Minibinder variants against ribosomal protein bS6

The target is bS6, a protein of the bacterial small ribosomal subunit. Its site is a face formed by several β-strands and an adjoining loop, where hydrophobic and aromatic side chains lie among charged ones.

Target sequence: MVRMYETIVIVQPELGDDELKGLTAKVTDIIGSFKGVLHRLEDWGVRKLAYPVKKSVRGRYYYVRFDGDAPLIAELERRLRLDDKVLRYQSVKLEKEAAAPAPKAAPVESAPAVEAE

Starting binder sequence: GEEEEAEAAEEIAREFLREAKSHLDRVRANPGDPEEDRQNARILLFFFKEIKENMGEYLSPDTREELKEVRAEVLAMKRALSQ

Backbone model:
Amino acid sequence: MVRMYETIVIVQPELGDDELKGLTAKVTDIIGSFKGVLHRLEDWGVRKLAYPVKKSVRGRYYYVRFDGDAPLIAELERRLRLDDKVLRYQSVKLEKEAAAPAPKAAPVESAPAVEAE
Amino acid sequence: GEEEEAEAAEEIAREFLREAKSHLDRVRANPGDPEEDRQNARILLFFFKEIKENMGEYLSPDTREELKEVRAEVLAMKRALSQ
């Protein structure tokens, strides 16, 4: 079942342009390979964190809005979880339904996010 | 130990609440760029969830209740800014 999601990814603030391009390419490639639809990918810049994460007090925030199904979300979050440049990530399902033919509703659309550290 | 963790969590949550309330007051009194205000609200919502999930069990009942109340205000503001 395809839903609209937004994902915020917070990365280390000191990354160079090549590392940032690698991150954004990873996100767009995952969305594309799972036949998702990217609507927005925005660089919100470096901003403070509410509390220190991995000894950083700042992070660079990326906002991603896209259509995707549960396998897409699971793979996106799996890849972000394993990336040592990623401080935090959070995906939220938006209430607006994507206009997609629904195969039978099957798995629950739970975020696999567990408590960090 | 555990008392020190609870004190640290409480301090983090209280400081975050002060920042969230300051943002609400600023936007209500002098709305800025709606897109920037929406971004800031979304970031606050990010950390409401992070604090609840990572620190919630250490927080006082009053602080947990206030987090719920202020989160609701931030969410309402974000929705209004999306009009």

The 83-residue binder meets the site mainly through helix 2, with further contacts from helix 1 and a loop. All structures here are modelled, and every verdict on binding is a prediction from them, not a measurement. Each variant is made from and compared with the best design so far, called the parent, and all mutations are in the binder.

(1) The variant p.Arg42Gln with p.Asn54Gln leaves predicted binding about unchanged. In helix 2, Arg42 lies against target Ile8 and Trp44 and forms a salt bridge with Glu6. Glutamine keeps that packing, adds target Tyr63 and hydrogen-bonds to Glu6, suggesting that the charge is dispensable. Position 54 only grazes target Tyr51 in either form. The parent is kept.

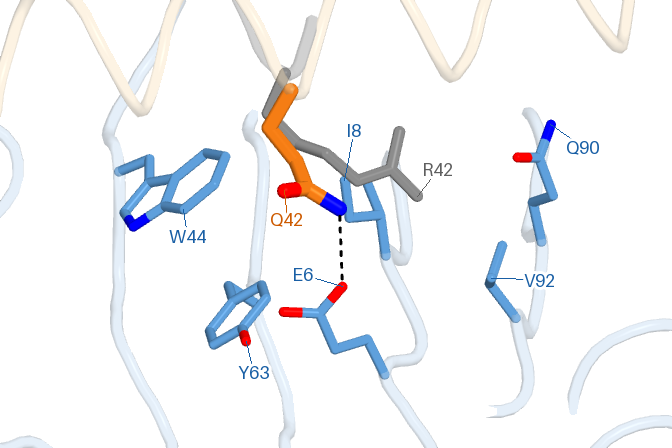
Mutation p.Arg42Gln near target Glu6, Ile8 and Trp44, with the old side chain gray, the new one orange and target residues blue. Only one of the repeated predictions is pictured each time, with dashes for its possible hydrogen bonds; a bond that most other predictions lack is treated as absent in the text.

(2) Combining p.Glu35Asp and p.Phe46Leu gives a far poorer predicted binder. Phe46, in helix 2, spans target Ile8, Ile10, Arg88, Tyr89 and Gln90, whereas leucine retains only Ile8 and Gln90, including the backbone hydrogen bond to the latter. The binder shifts, and Asp35 has no stable contact. Loss of the ring's broad coverage is the likelier cause, though neither mutation is tested alone.

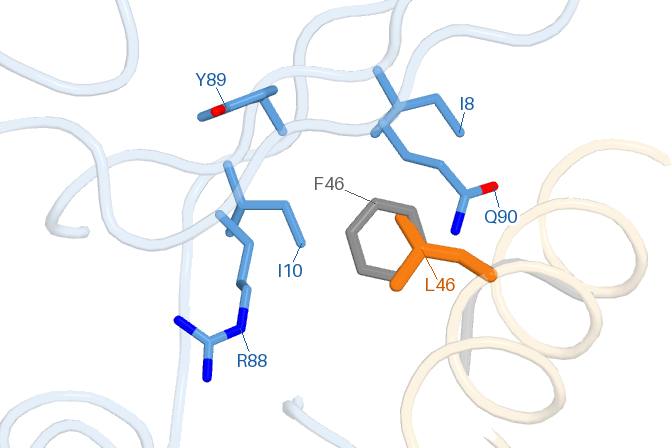
Mutation p.Phe46Leu with target Ile8, Ile10, Arg88, Tyr89 and Gln90.

(3) Together, p.Asn40Gln and p.Glu50Asp are predicted to strengthen binding. Both lie in helix 2. Asp50 preserves the hydrogen bond to target Tyr51 and the salt bridge to Arg88, and now also packs against Arg88, while Gln40 gives up a hydrogen bond to target Arg47. The pose moves, and the shorter acid may permit a closer fit. This variant becomes the parent.

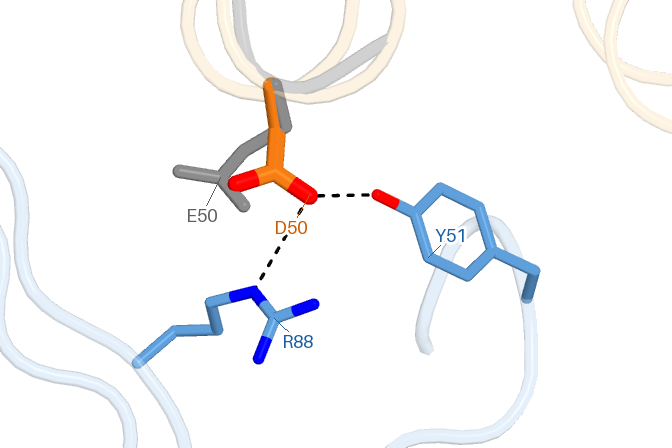
Mutation p.Glu50Asp between target Tyr51 and Arg88, with the old binder superposed on the new pose.

(4) For p.Phe47Ile with p.Lys78Ile, the predicted effect is negative. Phe47 of helix 2 nestles among target Ile10, Leu49, Ala50, Tyr51 and Tyr61, but isoleucine merely brushes Ala50 and Tyr61, probably underfilling this hydrophobic patch. Position 78, in helix 3, loses only a marginal contact with the target's tail. The binder shifts, and its Glu36 and Gln39 lose their bonds to target Arg47, although Gln40 gains one.

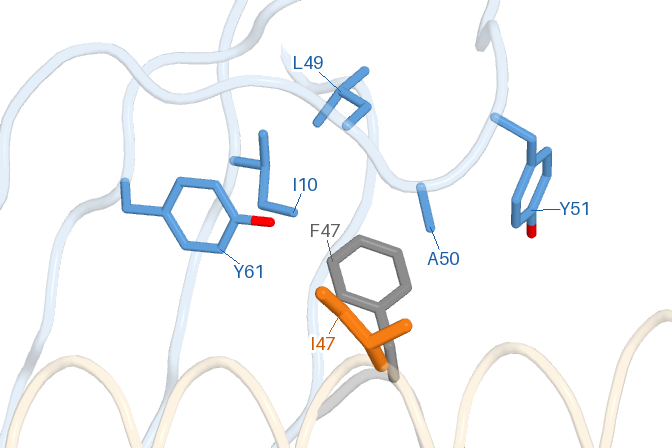
Mutation p.Phe47Ile among target Ile10, Leu49, Ala50, Tyr51 and Tyr61.

(5) The pair p.Ile43Trp and p.Asp50Gln is predicted to weaken binding greatly. No reliable binding mode emerges, so the new contacts are unknown. In the parent, Ile43 of helix 2 sits against target Trp44, Arg47 and Tyr61, where tryptophan may be too bulky. Neutral Gln50 also cannot form a salt bridge with target Arg88.

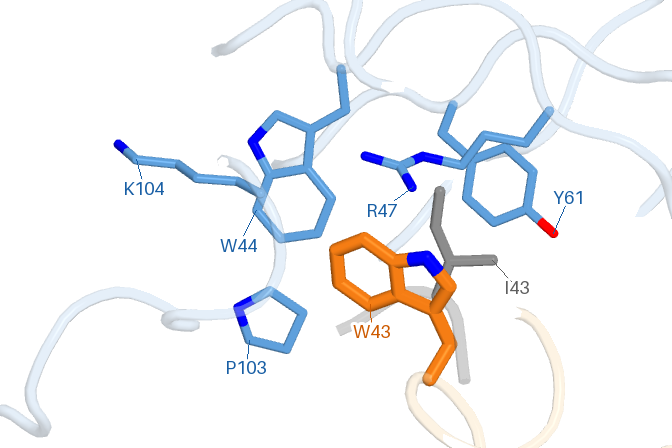
Mutation p.Ile43Trp beside target Trp44, Arg47 and Tyr61.

(6) With p.Phe16Gln and p.Lys49Arg, the design is a better predicted binder. In helix 2, Arg49 lies against target Gln90 as lysine does, and adds a hydrogen bond to the backbone of Ser91, plausibly through the reach of its guanidinium group. In helix 1, Gln16 largely gives up phenylalanine's contact with target Ala50. Binder Asp50 also gains packing against target Tyr51. Both mutations pass into the new parent.

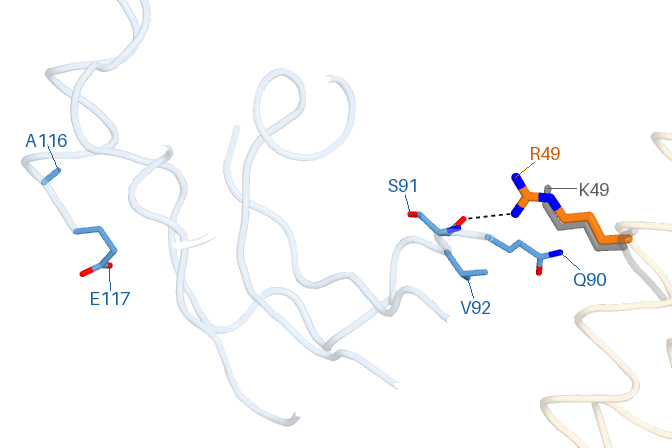
Mutation p.Lys49Arg near target Gln90, Ser91 and Val92.

(7) Introducing p.Ile12Val and p.Met77Glu has a neutral predicted effect. Valine, one carbon smaller, still reaches target Tyr51 from helix 1, and position 77 in helix 3 has no lasting contact in either form. The pose shifts and binder Glu36 loses its salt bridge to target Arg47 without evident cost. The parent stays.

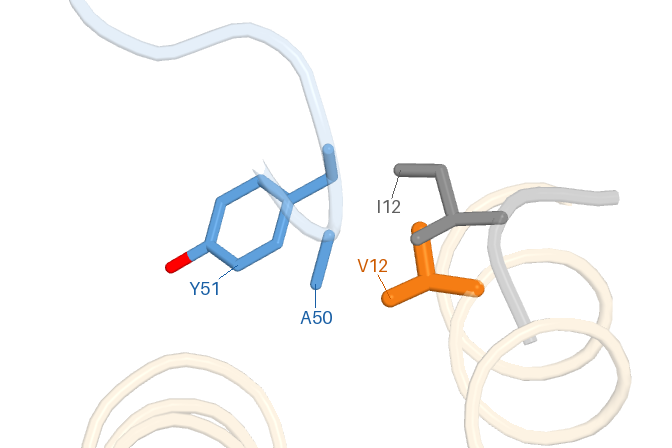
Mutation p.Ile12Val next to target Ala50 and Tyr51.

(8) For p.Gln39Asn with p.Asp50Leu, the predicted effect is strongly negative. Gln39 of helix 2 rests on target Trp44 and hydrogen-bonds to Arg47; the shorter asparagine keeps only the packing. Leu50 touches target Tyr51 and Arg88 but can form neither the hydrogen bond nor the salt bridge. The binder moves, and its Arg49 loses the bond to target Ser91. Nonpolar contact alone appears a poor substitute for these polar interactions.

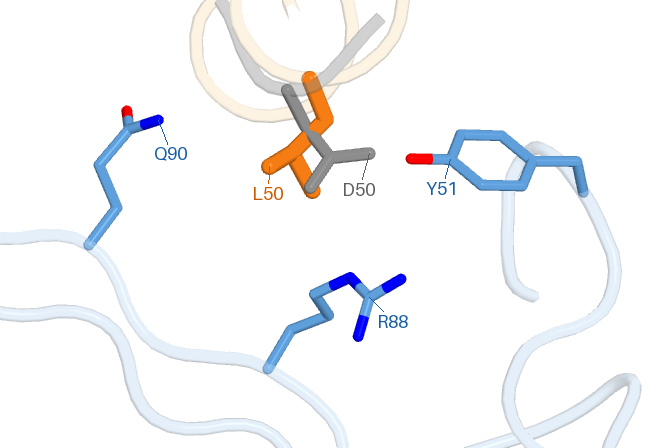
Mutation p.Asp50Leu with target Tyr51, Arg88 and Gln90.

(9) Predicted binding holds steady with p.Glu35Arg and p.Asn54His. In helix 2, Arg35 turns a like-charge approach to target Glu42 into a salt bridge, and His54 makes firmer contact with target Arg88. Both changes look favorable, so the contacts do not explain the lack of gain. Neither is carried forward.

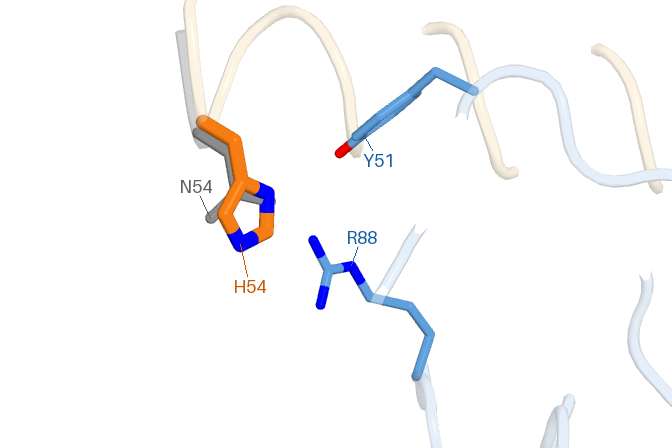
Mutation p.Asn54His near target Tyr51 and Arg88.

(10) Pairing p.Gly1Ser with p.Ile12Val makes no appreciable difference to predicted binding. The binder's first residue has no stable target contact before or after, and Val12 again maintains the packing on target Tyr51. Either branched side chain seems adequate there, and the parent is retained.

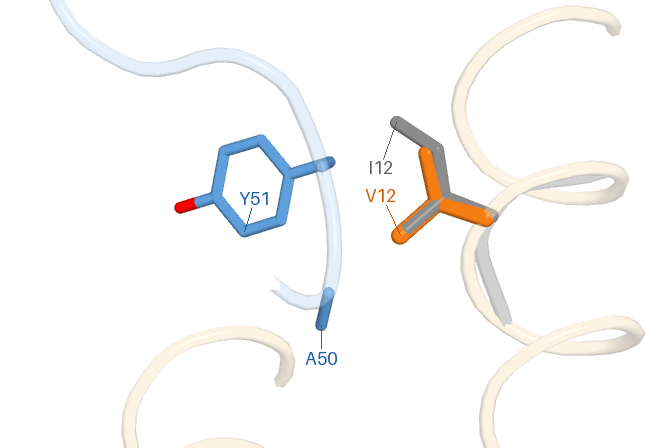
Mutation p.Ile12Val beside target Ala50 and Tyr51, with the old binder superposed on the new pose.

(11) The variant carrying p.Gln39Glu and p.Arg49Gln is a much poorer predicted binder. Glu39 gains a salt bridge to target Arg47 and a hydrogen bond to Trp44, but brings a negative charge close to target Glu42. Gln49 stays against target Gln90 without bonding to Ser91. As the pose shifts, binder Glu19 and Glu36 lose their salt bridges to target Lys48 and Arg47. Repulsion and lost bonds may together outweigh the new contacts.

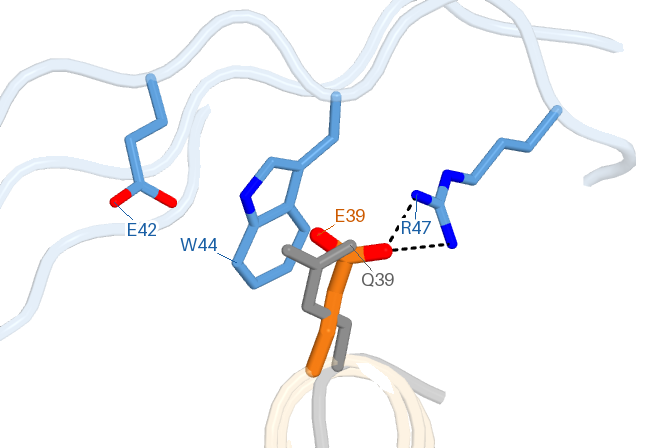
Mutation p.Gln39Glu among target Glu42, Trp44 and Arg47.

(12) With p.Glu36Lys and p.Met55Leu, the predicted effect is negligible. Lys36 in helix 2 abandons the salt bridge to target Arg47, which again seems expendable. In the loop after that helix, Leu55 lies against target Tyr51 as methionine does, consistent with their similar size and nonpolar character. The pose shifts, and the parent is unchanged.

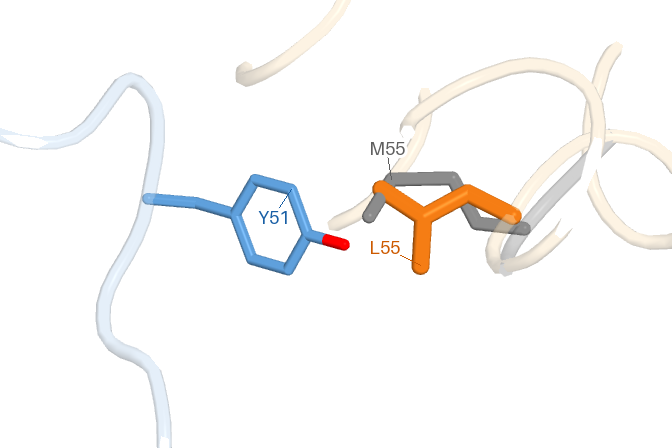
Mutation p.Met55Leu against target Tyr51, with the old binder superposed on the new pose.

(13) Combined, p.Gln39Glu and p.Arg49Lys are predicted to weaken binding sharply. The complex cannot be modelled with confidence. Lys49 is compatible with a defined pose in earlier parents, so suspicion falls mainly on Glu39, shared with variant 11, and its proximity to target Glu42. Both variants also remove Arg49, however, which may contribute.

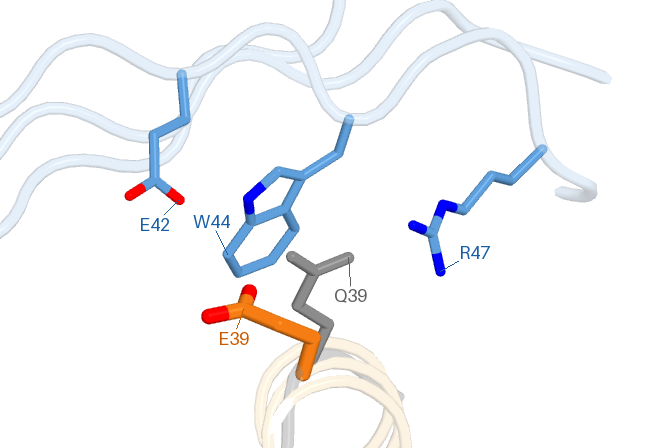
Mutation p.Gln39Glu near target Glu42, Trp44 and Arg47, with the variant superposed on the parent's pose.

(14) Mutations p.Glu36Pro and p.Phe47Tyr yield a poorer predicted binder. Tyr47 keeps most of phenylalanine's contacts and hydrogen-bonds to target Tyr61, but loses Ile10, while binder Arg49 loses its bond to target Ser91. The hydroxyl may unseat the ring from its nonpolar patch. Pro36 drops the salt bridge to target Arg47 and could also distort helix 2.

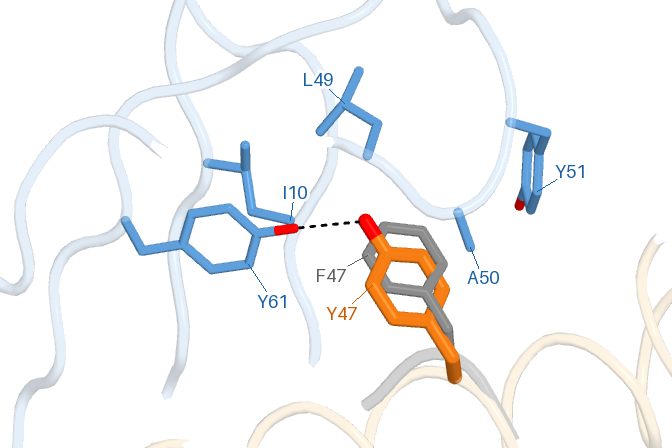
Mutation p.Phe47Tyr with target Ile10, Leu49, Ala50, Tyr51 and Tyr61.

(15) The predicted effect of p.Gln39Phe with p.Ile43Ala is severely negative. The binder finds no dependable placement on the target. Phenylalanine cannot reproduce the hydrogen bond from Gln39 to target Arg47, and alanine is probably too small to fill the space beside target Trp44 and Tyr61.

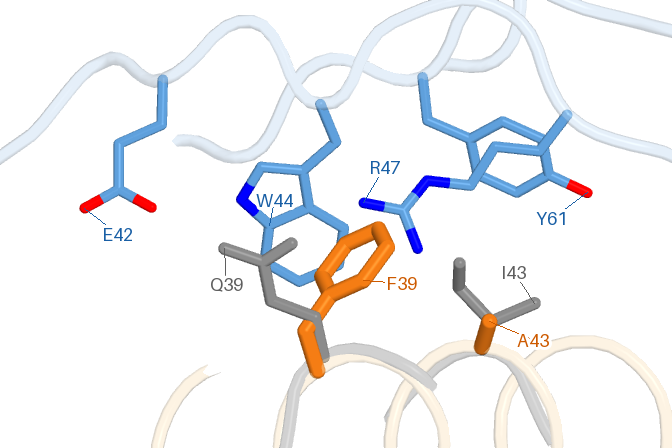
Mutations p.Gln39Phe and p.Ile43Ala near target Trp44, Arg47 and Tyr61, with the variant superposed on the parent's pose.

(16) Introducing p.Gln39Met and p.Ile43Pro produces a far poorer predicted binder. Here too the pose is unresolved. Methionine approximates glutamine's length but lacks the amide that bonds to target Arg47. Proline removes isoleucine's branched packing surface and may kink helix 2 in the middle of the interface.

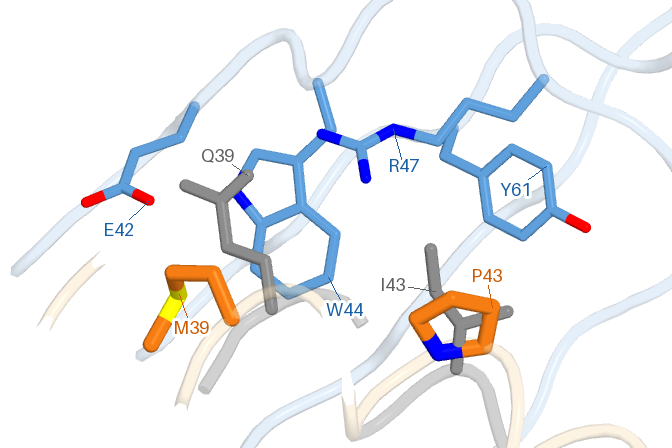
Mutations p.Ile43Pro and p.Gln39Met beside target Trp44, Arg47 and Tyr61, with the variant superposed on the parent's pose.

(17) The combination of p.Glu36Leu and p.Met55Phe is predicted to weaken binding substantially. Leu36 loses the salt bridge to target Arg47, yet variant 12 tolerates that loss. Phe55 still contacts target Tyr51, and binder Glu35 gains a salt bridge to target Arg40. These contacts do not account for the decline, although a rigid ring might fit the loop poorly.

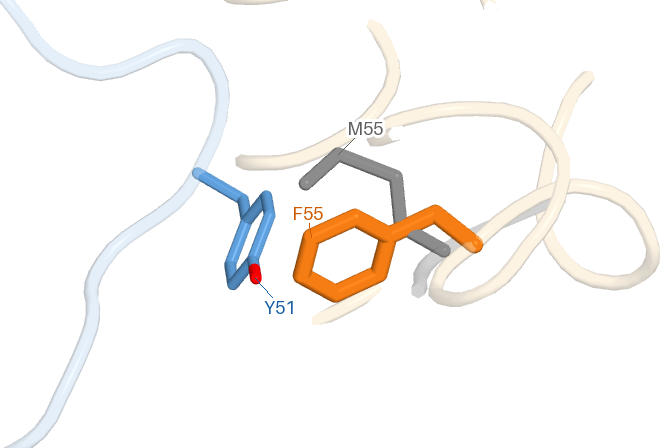
Mutation p.Met55Phe against target Tyr51, with the old binder superposed on the new pose.

The best design overall is variant 6, which carries p.Phe16Gln, p.Asn40Gln, p.Lys49Arg and p.Glu50Asp. It is a better predicted binder than the starting design, and its interface is modelled with confidence.

Final binder sequence: GEEEEAEAAEEIAREQLREAKSHLDRVRANPGDPEEDRQQARILLFFFRDIKENMGEYLSPDTREELKEVRAEVLAMKRALSQ

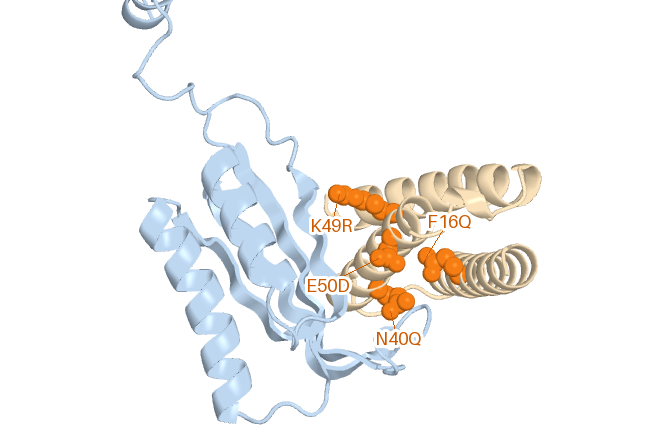
The whole final complex, with the target pale blue, the binder pale orange and side chains that differ from the start as orange spheres.

Because mutations are made in pairs, preferences at single positions remain inferences. The predictions favor a hydrophobic core on binder helix 2: isoleucine at 43 against target Trp44 and Tyr61, phenylalanine at 46 across target Ile8, Ile10 and the Arg88 to Gln90 strand, and phenylalanine at 47 against target Ile10, Tyr61 and the Leu49 to Tyr51 loop. Around this core they favor a neutral glutamine at 39 for target Arg47, arginine at 49 for the target's Ser91 backbone, and a short acid at 50 for target Tyr51 and Arg88. Aliphatic side chains at binder positions 12 and 55 suit target Tyr51, while the charges at 35, 36 and 42 appear negotiable.

The predictions disfavor variants that replace either core phenylalanine, put a much larger or smaller residue at 43, shorten position 39 or make it acidic or nonpolar, remove the acid at 50, place proline in helix 2, or pair leucine at 36 with phenylalanine at 55.